A nanobody against ribosome-binding factor A

An arginine stands on the last helix of bacterial ribosome-binding factor A, a positive charge just ahead of a run of greasy side chains. What should a nanobody offer such a surface? Every structure here, like every gain, loss or standstill, is a computational estimate rather than a measurement.

Target: MSLRNERVRKTLMKEISDIILREIKDPNLSGVVSITDVEVSSDNSSARVYFSVFGDENAKKATAKALENNVSKIRHEVGKRIRLRHTPALHFVEDNSLERGAKVTELLNKISRGEI

Starting nanobody: QVQLQESGGGSVQAGGSLRLSCVASGSNIIVVLFDWYRQAPGKQRELVAGIFLDGSISYGDFVKGRFTISRDNAKNTVYLQMDSLKPEDTAVYYCAALILRRSNIVGRYWGHGTQVTVSS

Computed backbone of the complex, before any changes:
């Protein structure tokens, strides 16, 4: 893993967390969402953003909807803050279990490659 | 916008069967993972079964063997066939899905739930 890719990963985690906390005025995102990991593609064209939701199932449902409603705004704010030529496309994925998370990642990669 | 709509809930006698359905609606969506969850009064919500886009299945520990999950990708619909129902299966059953709306937007969605009541 290159030093540059690790730096991009850490920067994305920090900036996305801050954007959700401070810039997105959606009450269903504040204080209940944690960014737990980011996976950046080798060419920095896309990033899978893992999150966890603290709360009951109603809070989880509300948070997932709020992230969907704000993904374009979040990506826009990331583009203002980072020094990449192109802002990675963001895919928010709930961090459930290691096994299910890995399977989701596999399927998203196959869809991106046109294999399914 | 994306919506999940459950159907097929109701009341049944112990030993009976029900088939739950859930339809994901929305423009240009791919449902990567459908899940069924249930929540009985006073209990935590628990995973009943999940089915991935490629047909891979996971079941919750306590319901394997009596419940069968399946999906119809052309209709964006998931089914839960519930056989040999017991009173302890009484719960609100929720459809949940991980949905890719565009090539780069993934979200998790929940239905409103459907009541299943199993009487002795």
């Amino acid at each position: 893993m290159s030093l540059r890719n690790e730096r991009v990963r850490k920067t994305l985690m920090k900036e996305i967390s801050d954007i959700i906390l401070r810039e997105i005025k959606d009450p269903n995102l504040s204080g209940v969402v944690s960014i737990t990991d980011v996976e950046v593609s080798s060419d920095n064209s896309s990033a899978r953003v893992y999150f966890s939701v603290f709360g009951d199932e109603n809070a989880k449902k509300a948070t997932a909807k709020a992230l969907e409603n704000n993904v374009s705004k979040i990506r826009h704010e990331v583009g203002k803050r980072i020094r990449l030529r192109h802002t990675p496309a963001l895919h928010f994925v709930e961090d459930n279990s290691l096994e299910r998370g890995a399977k989701v990642t596999e399927l998203l990669n196959k869809i991106s490659r046109g294999e399914i | 916008q994306v919506q999940l709509q459950e159907s097929g809930g109701g009341s049944v006698q112990a030993g009976g069967s029900l088939r739950l359905s859930c339809v994901a609606s929305g423009s240009n969506i791919i449902v990567v993972l459908f899940d069924w969850y249930r929540q009985a009064p006073g209990k935590q919500r628990e995973l009943v079964a999940g089915i991935f886009l490629d047909g891979s299945i996971s079941y919750g520990d306590f319901v394997k063997g009596r419940f069968t999950i399946s999906r119809d990708n052309a209709k964006n619909t998931v089914y839960l066939q519930m056989d040999s129902l017991k009173p302890e299966d009484t719960a609100v059953y929720y459809c949940a899905a991980l949905i890719l709306r565009r090539s780069n937007i993934v979200g998790r969605y929940w239905g409103h739930g459907t009541q299943v009541t199993v009487s002795s």

Numbering runs sequentially along each chain, without an antibody scheme. That arginine is the target's Arg100, and the starting binder meets it with Leu33, Asp35 and Phe52. Each trial makes its swaps in the binder and is compared with the running best, initially this sequence.

Trial 1. Does swapping leucine 33 to arginine and aspartate 54 to glutamate favour or disfavour binding? Prediction: it disfavours binding. In CDR1, Leu33 rests against target Arg100; in CDR2, Asp54 forms a salt bridge with target Lys103 and touches Leu107. The variant cannot be placed reliably. Repulsion between two arginines is a plausible cause, though the swaps are not separated.

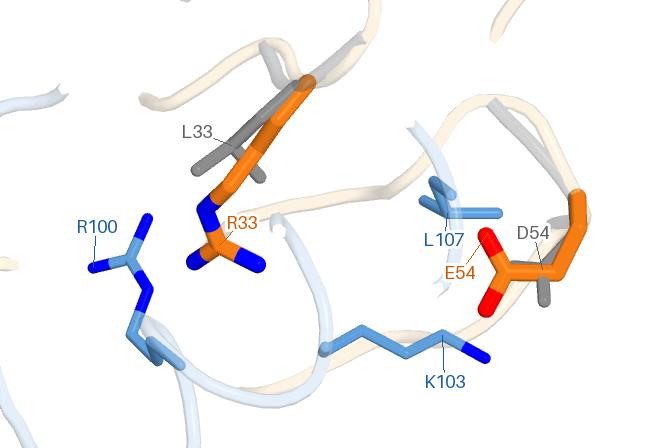
Leucine 33 to arginine and aspartate 54 to glutamate near target Arg100, Lys103 and Leu107, with old side chains gray, new ones orange and target residues blue. Throughout, dashed lines are the polar contacts of just the one model drawn; the text counts only contacts that most of the models share.

Trial 2. Could leucine 53 to glycine, with tyrosine 109 to asparagine, boost binding? Prediction: no, binding likely falls. Leu53 in CDR2 covers target Ile111, while Tyr109 in CDR3 has no lasting contact. No dependable pose emerges, perhaps because glycine strips away that hydrophobic cover.

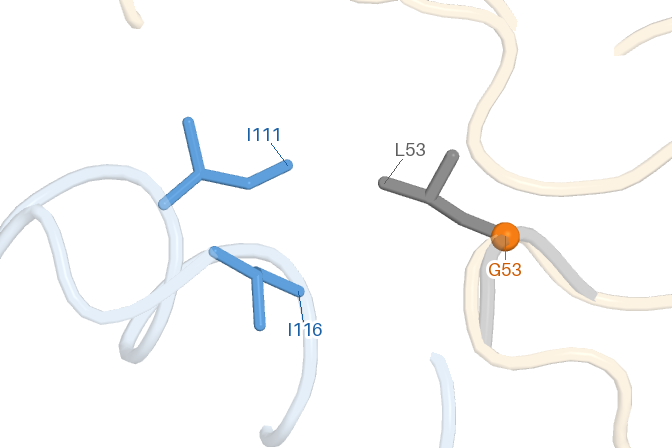
Leucine 53 to glycine, beside target Ile111 and Ile116.

Trial 3. Is phenylalanine 52 to glutamine, with valine 106 to isoleucine, bad news for binding? Prediction: yes, binding suffers. The CDR2 ring of Phe52 lies against target Arg100, Lys103 and Leu107, and Val106 in CDR3 meets target Leu108. The variant's position is uncertain; flexible, polar glutamine may be a poor substitute for a flat ring.

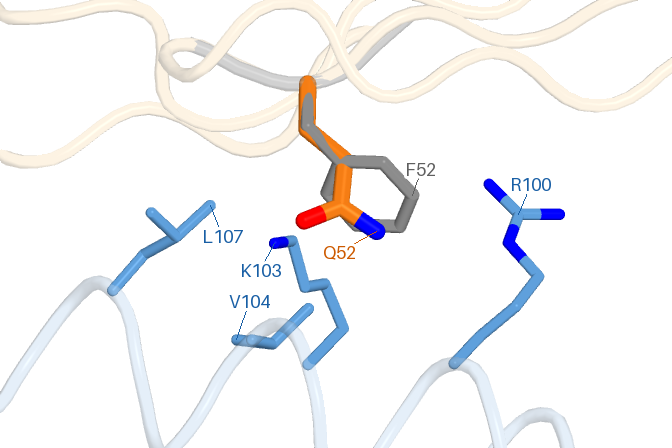
Phenylalanine 52 to glutamine, among target Arg100, Lys103 and Leu107.

Trial 4. Should aspartate 35 to leucine, with asparagine 104 to phenylalanine, count as a gain of binding? Prediction: no, it loses binding. Asp35 in CDR1 pairs with target Arg100, whereas Asn104 in CDR3 has no regular partner. Leucine cannot form that salt bridge, which may be why no clear pose appears.

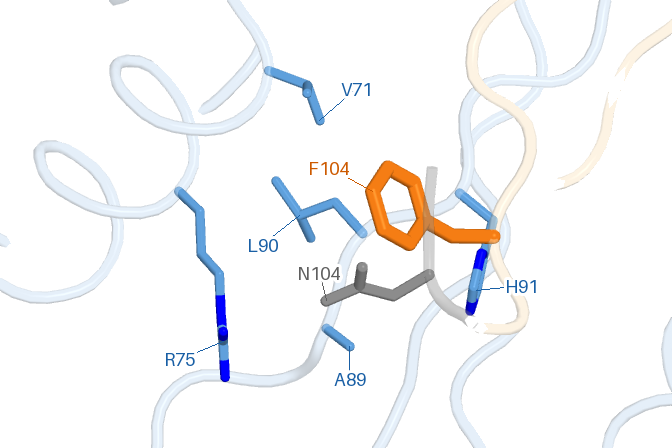
Asparagine 104 to phenylalanine, near target Val71, Leu90 and His91.

Trial 5. Does phenylalanine 52 to isoleucine, alone, help or hinder binding? Prediction: it hinders binding. The fit against target Arg100, Lys103 and Leu107 gives way to an uncertain placement. Isoleucine is also hydrophobic, so the ring's broad, flat shape probably matters.

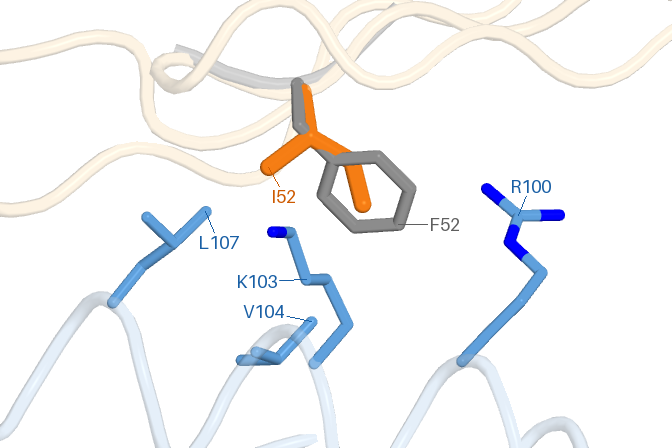
Isoleucine replacing phenylalanine 52, by target Arg100, Lys103 and Leu107.

Trial 6. Could phenylalanine 52 to serine, with arginine 108 to aspartate, strengthen binding? Prediction: no, it likely weakens it. Arg108 in CDR3 sits near the like charge of target Arg100, so an acid might seem welcome. But serine removes the ring at 52, possibly outweighing any relief, and the complex remains ill-defined.

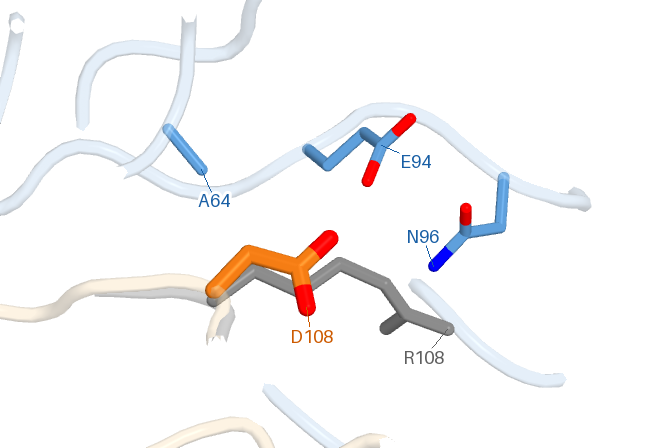
Arginine 108 to aspartate, near target Ala64, Glu94 and Asn96.

Trial 7. Does phenylalanine 52 to glutamine, with valine 106 to phenylalanine, spell trouble? Prediction: yes, binding drops. One ring leaves target Arg100, Lys103 and Leu107, and another arrives at the position that touched target Leu108. With no trustworthy pose, the second apparently fails to compensate for the first.

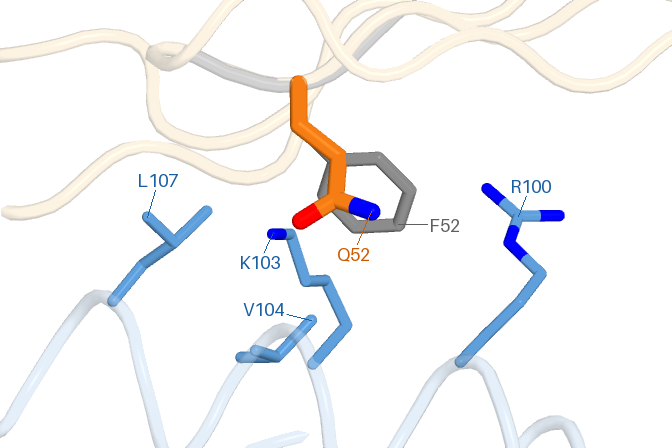
Glutamine replacing phenylalanine 52, facing target Arg100, Lys103 and Leu107.

Trial 8. Is leucine 98 to isoleucine, with glycine 107 to methionine, a gain-of-binding variant? Prediction: yes, it gains binding. Both lie in CDR3. Ile98 keeps leucine's contact with target Val104. Where glycine had no stable contact, Met107 reaches target Phe51, Lys60, Ala64 and Glu94. The pose shifts, bringing binder Val32 to target Val104, binder Arg101 to target Ala64, and binder Arg102 into a salt bridge with target Glu68. Methionine's long, pliable side chain may anchor the loop, although neither swap is tested alone. Both enter the running best.

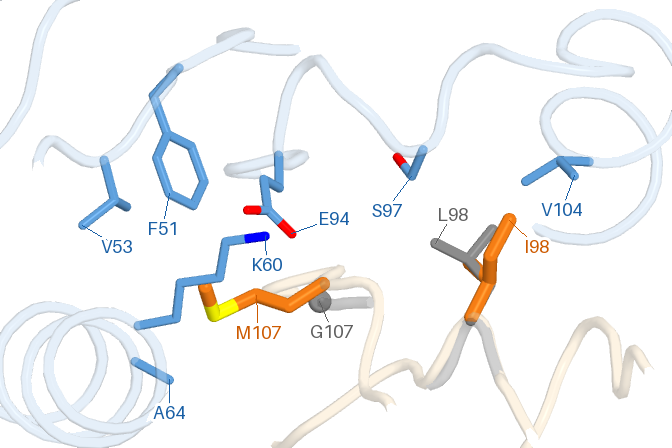
Leucine 98 to isoleucine and glycine 107 to methionine, with target Phe51, Lys60, Ala64, Glu94 and Val104.

Trial 9. Does valine 106 to leucine, with arginine 108 to glutamine, favour binding? Prediction: it strongly disfavours binding. Val106 now pairs its backbone with target Phe92 and Glu94 and touches Val93 and Leu108. Binder Arg108, still near target Arg100, makes a backbone hydrogen bond to Glu94. The variant has no reliable placement; either swap might disturb this strand-like pairing.

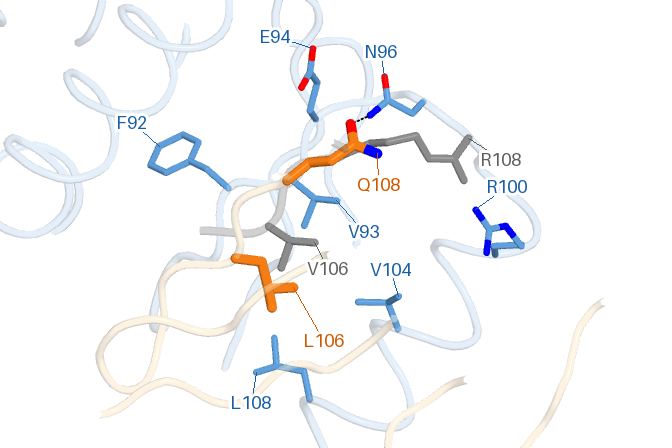
Valine 106 to leucine and arginine 108 to glutamine, along target Phe92, Val93 and Glu94.

Trial 10. Could aspartate 35 to glycine, with serine 103 to arginine, improve binding? Prediction: no, binding likely falls sharply. Ser103 in CDR3 only grazes target Glu68, while Asp35 holds the salt bridge to target Arg100. No convincing pose results. Losing that bridge could be responsible, as could the bulky new arginine.

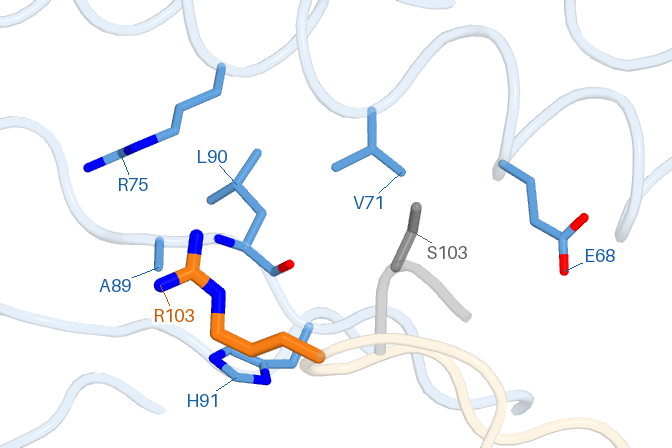
Serine 103 to arginine, near target Glu68, Val71 and His91.

Trial 11. Is arginine 101 to phenylalanine, with isoleucine 105 to phenylalanine, bad news? Prediction: yes, binding suffers. In CDR3, Arg101 touches target Ala64 and pairs with Glu68, while Ile105 nestles against target Leu67, Glu68 and Val71. Neither ring keeps a contact. The pose shifts, also costing binder Arg102 its bridge to Glu68 and binder Asn104 a hydrogen bond to target His91. This patch seems to prefer charge and a compact aliphatic group.

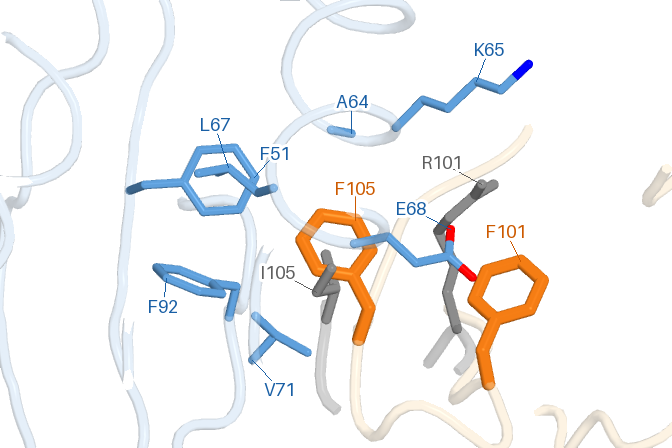
Arginine 101 and isoleucine 105 to phenylalanine, by target Ala64, Leu67, Glu68 and Val71.

Trial 12. Should leucine 33 to valine, with phenylalanine 52 to tyrosine, be considered a gain? Prediction: yes, it gains binding. Leu33 by now only brushes target Arg100; Val33 brushes Arg100 and Val104. Tyr52 retains the ring's contacts with target Arg100, Lys103 and Leu107 and adds a hydrogen bond to Arg100. That bond may explain the gain, though valine could contribute. Binder Val32 loses target Val104, and binder Asn104 its bond to target His91. Both swaps join the running best.

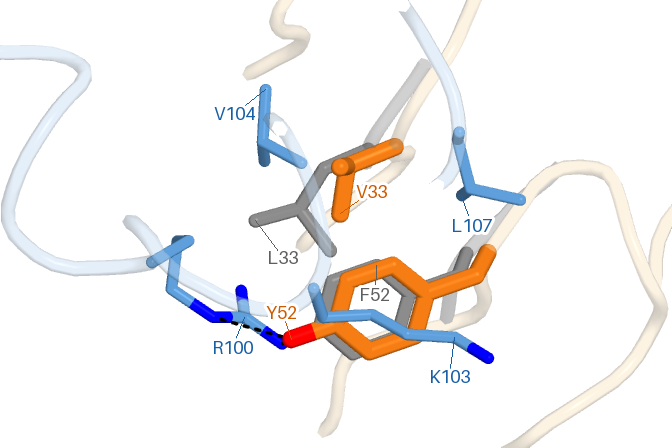
Leucine 33 to valine and phenylalanine 52 to tyrosine, around target Arg100, Lys103, Val104 and Leu107.

Trial 13. Does tyrosine 52 to histidine, with leucine 100 to glycine, help or hinder? Prediction: it greatly hinders binding. Histidine offers target Arg100, Lys103 and Leu107 a smaller, more polar ring, and glycine removes the CDR3 side chain covering target Ile111. Either change could explain why the binder finds no definite position.

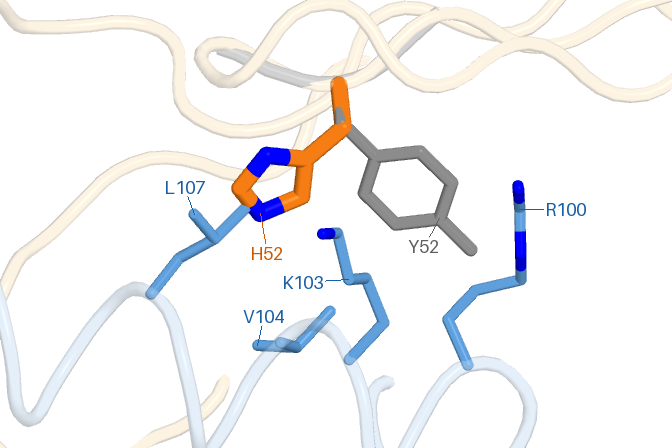
Tyrosine 52 to histidine, among target Arg100, Lys103 and Leu107.

Trial 14. Could serine 103 to lysine boost binding? Prediction: no, it likely reduces binding severely. Neither side chain holds a contact, yet the pose shifts. Binder Arg102 and Ile105 move onto target Leu21, while binder Tyr52 loses its hydrogen bond to target Arg100 and binder Arg101 its bridge to target Glu68. The contacts at 103 itself do not explain this.

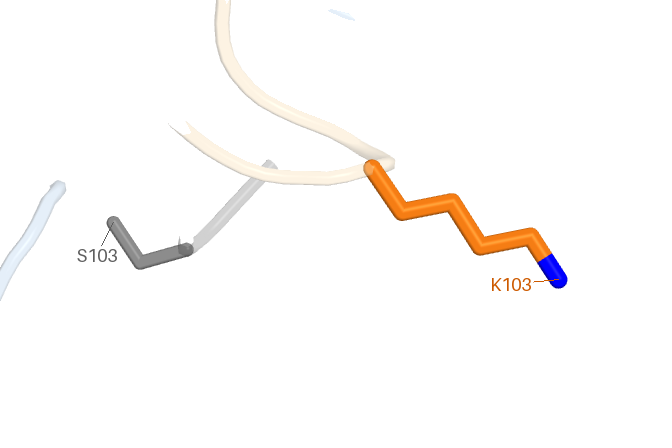
Serine 103 to lysine, with no target residue close enough to draw.

Trial 15. Will binding suffer from isoleucine 30 to proline? Prediction: yes, badly. Ile30 in CDR1 leans on target Ile111, and with proline the placement becomes unreliable. Proline shortens the hydrophobic reach and constrains the backbone; either effect might matter.

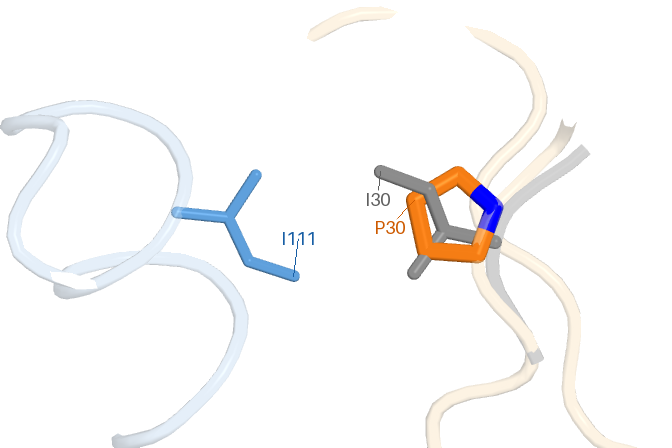
Isoleucine 30 to proline, beside target Ile111.

Trial 16. Does isoleucine 30 to phenylalanine, with serine 103 to isoleucine, count as a gain? Prediction: no, it is a large loss, with no credible pose. A ring may fit target Ile111 less well than isoleucine does. However, position 103, though lacking a contact, has already proved sensitive, so the cause stays open.

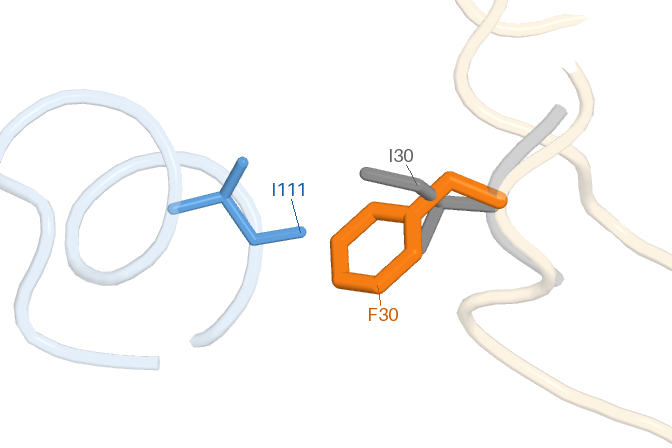
Phenylalanine replacing isoleucine 30, next to target Ile111.

Trial 17. Does aspartate 54 to glutamine, with isoleucine 98 to glutamine, favour binding? Prediction: it strongly disfavours binding. The first swap removes the charge facing target Lys103; the second puts a polar group where isoleucine meets target Ser97, Arg100 and Val104. Either might account for the poorly defined complex.

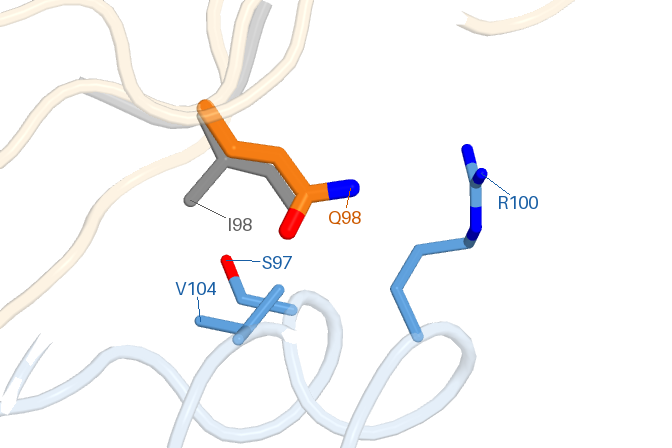
Isoleucine 98 to glutamine, near target Ser97, Arg100 and Val104.

Trial 18. Could aspartate 54 to glutamate, alone, strengthen binding? Prediction: yes, it likely does. Glu54 keeps both the salt bridge to target Lys103 and the contact with Leu107. The partners are unchanged, so better geometry from the extra methylene is only an inference. The result also casts suspicion on Arg33 in trial 1, although the background differs. Glu54 enters the running best.

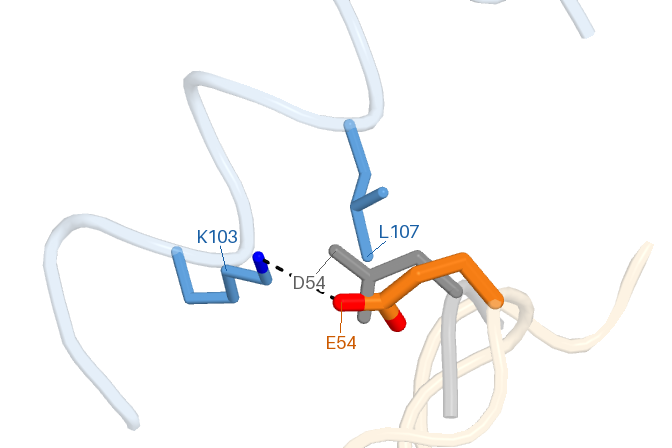
Aspartate 54 to glutamate, with target Lys103 and Leu107.

Trial 19. Is serine 103 to threonine, with asparagine 104 to arginine, bad news? Prediction: yes, binding suffers. In the running best, Ser103 makes a backbone hydrogen bond to target His91, while Asn104 touches His91 and pairs with the backbone of target Phe92. The pose shifts: Thr103 grazes target Val32, and Arg104 meets target Leu21, Ile24, Leu29 and Val33. Binder Ile98 leaves target Ser97, and binder Arg101 leaves target Ala64. The new patch apparently does not repay the lost strand pairing.

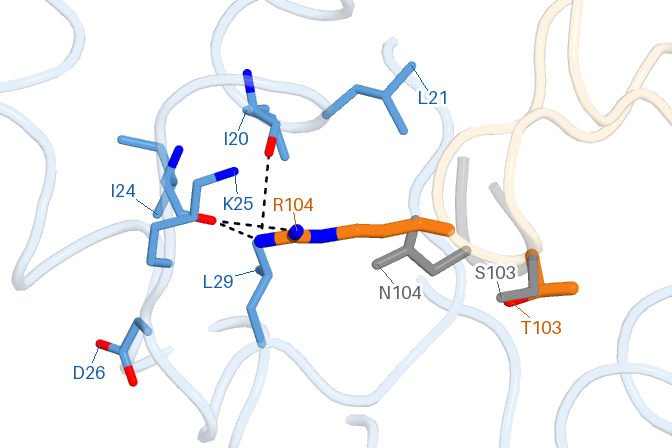
Serine 103 to threonine and asparagine 104 to arginine, near target Leu21, Ile24 and Leu29.

The overall best is the design from trial 18, carrying Val33, Tyr52, Glu54, Ile98 and Met107. It is predicted to bind far better than the start, with moderate confidence in the modelled interface.

Final nanobody: QVQLQESGGGSVQAGGSLRLSCVASGSNIIVVVFDWYRQAPGKQRELVAGIYLEGSISYGDFVKGRFTISRDNAKNTVYLQMDSLKPEDTAVYYCAAIILRRSNIVMRYWGHGTQVTVSS

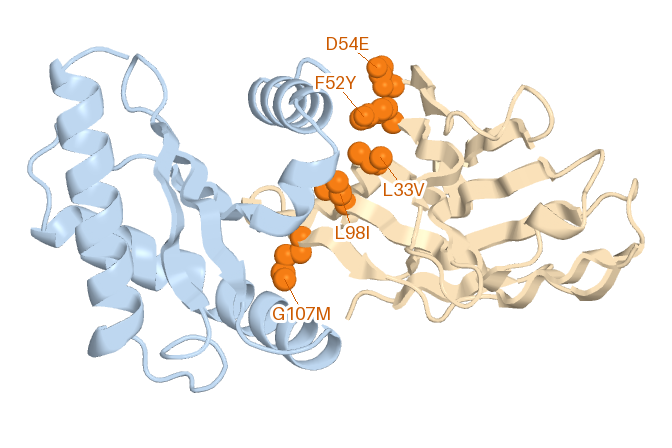
The whole final complex, target pale blue and binder pale orange, with side chains that differ from the start as orange spheres.

So what does this target want? Along its last helix, the predictions favour acids at binder positions 35 and 54, facing target Arg100 and Lys103, with glutamate preferred at 54. They favour a six-membered aromatic ring at 52, with tyrosine adding a hydrogen bond. Aliphatic side chains at binder 30, 53 and 100 cover target Ile111, and another at 98 meets target Val104.

In CDR3, they favour methionine at 107 against target Phe51 and Ala64, arginine at 101 for target Glu68, and isoleucine at 105 beside target Leu67. Binder Ser103, Asn104, Val106 and Arg108 hold the backbone against the target strand from His91 to Glu94.

The predictions argue against losing the ring at 52, placing proline at 30 or enlarging Ser103. Less directly, since these swaps come in pairs, they discourage removing either acid, trimming hydrophobic contacts to glycine, putting rings at 101 and 105, or adding a positive charge at 33.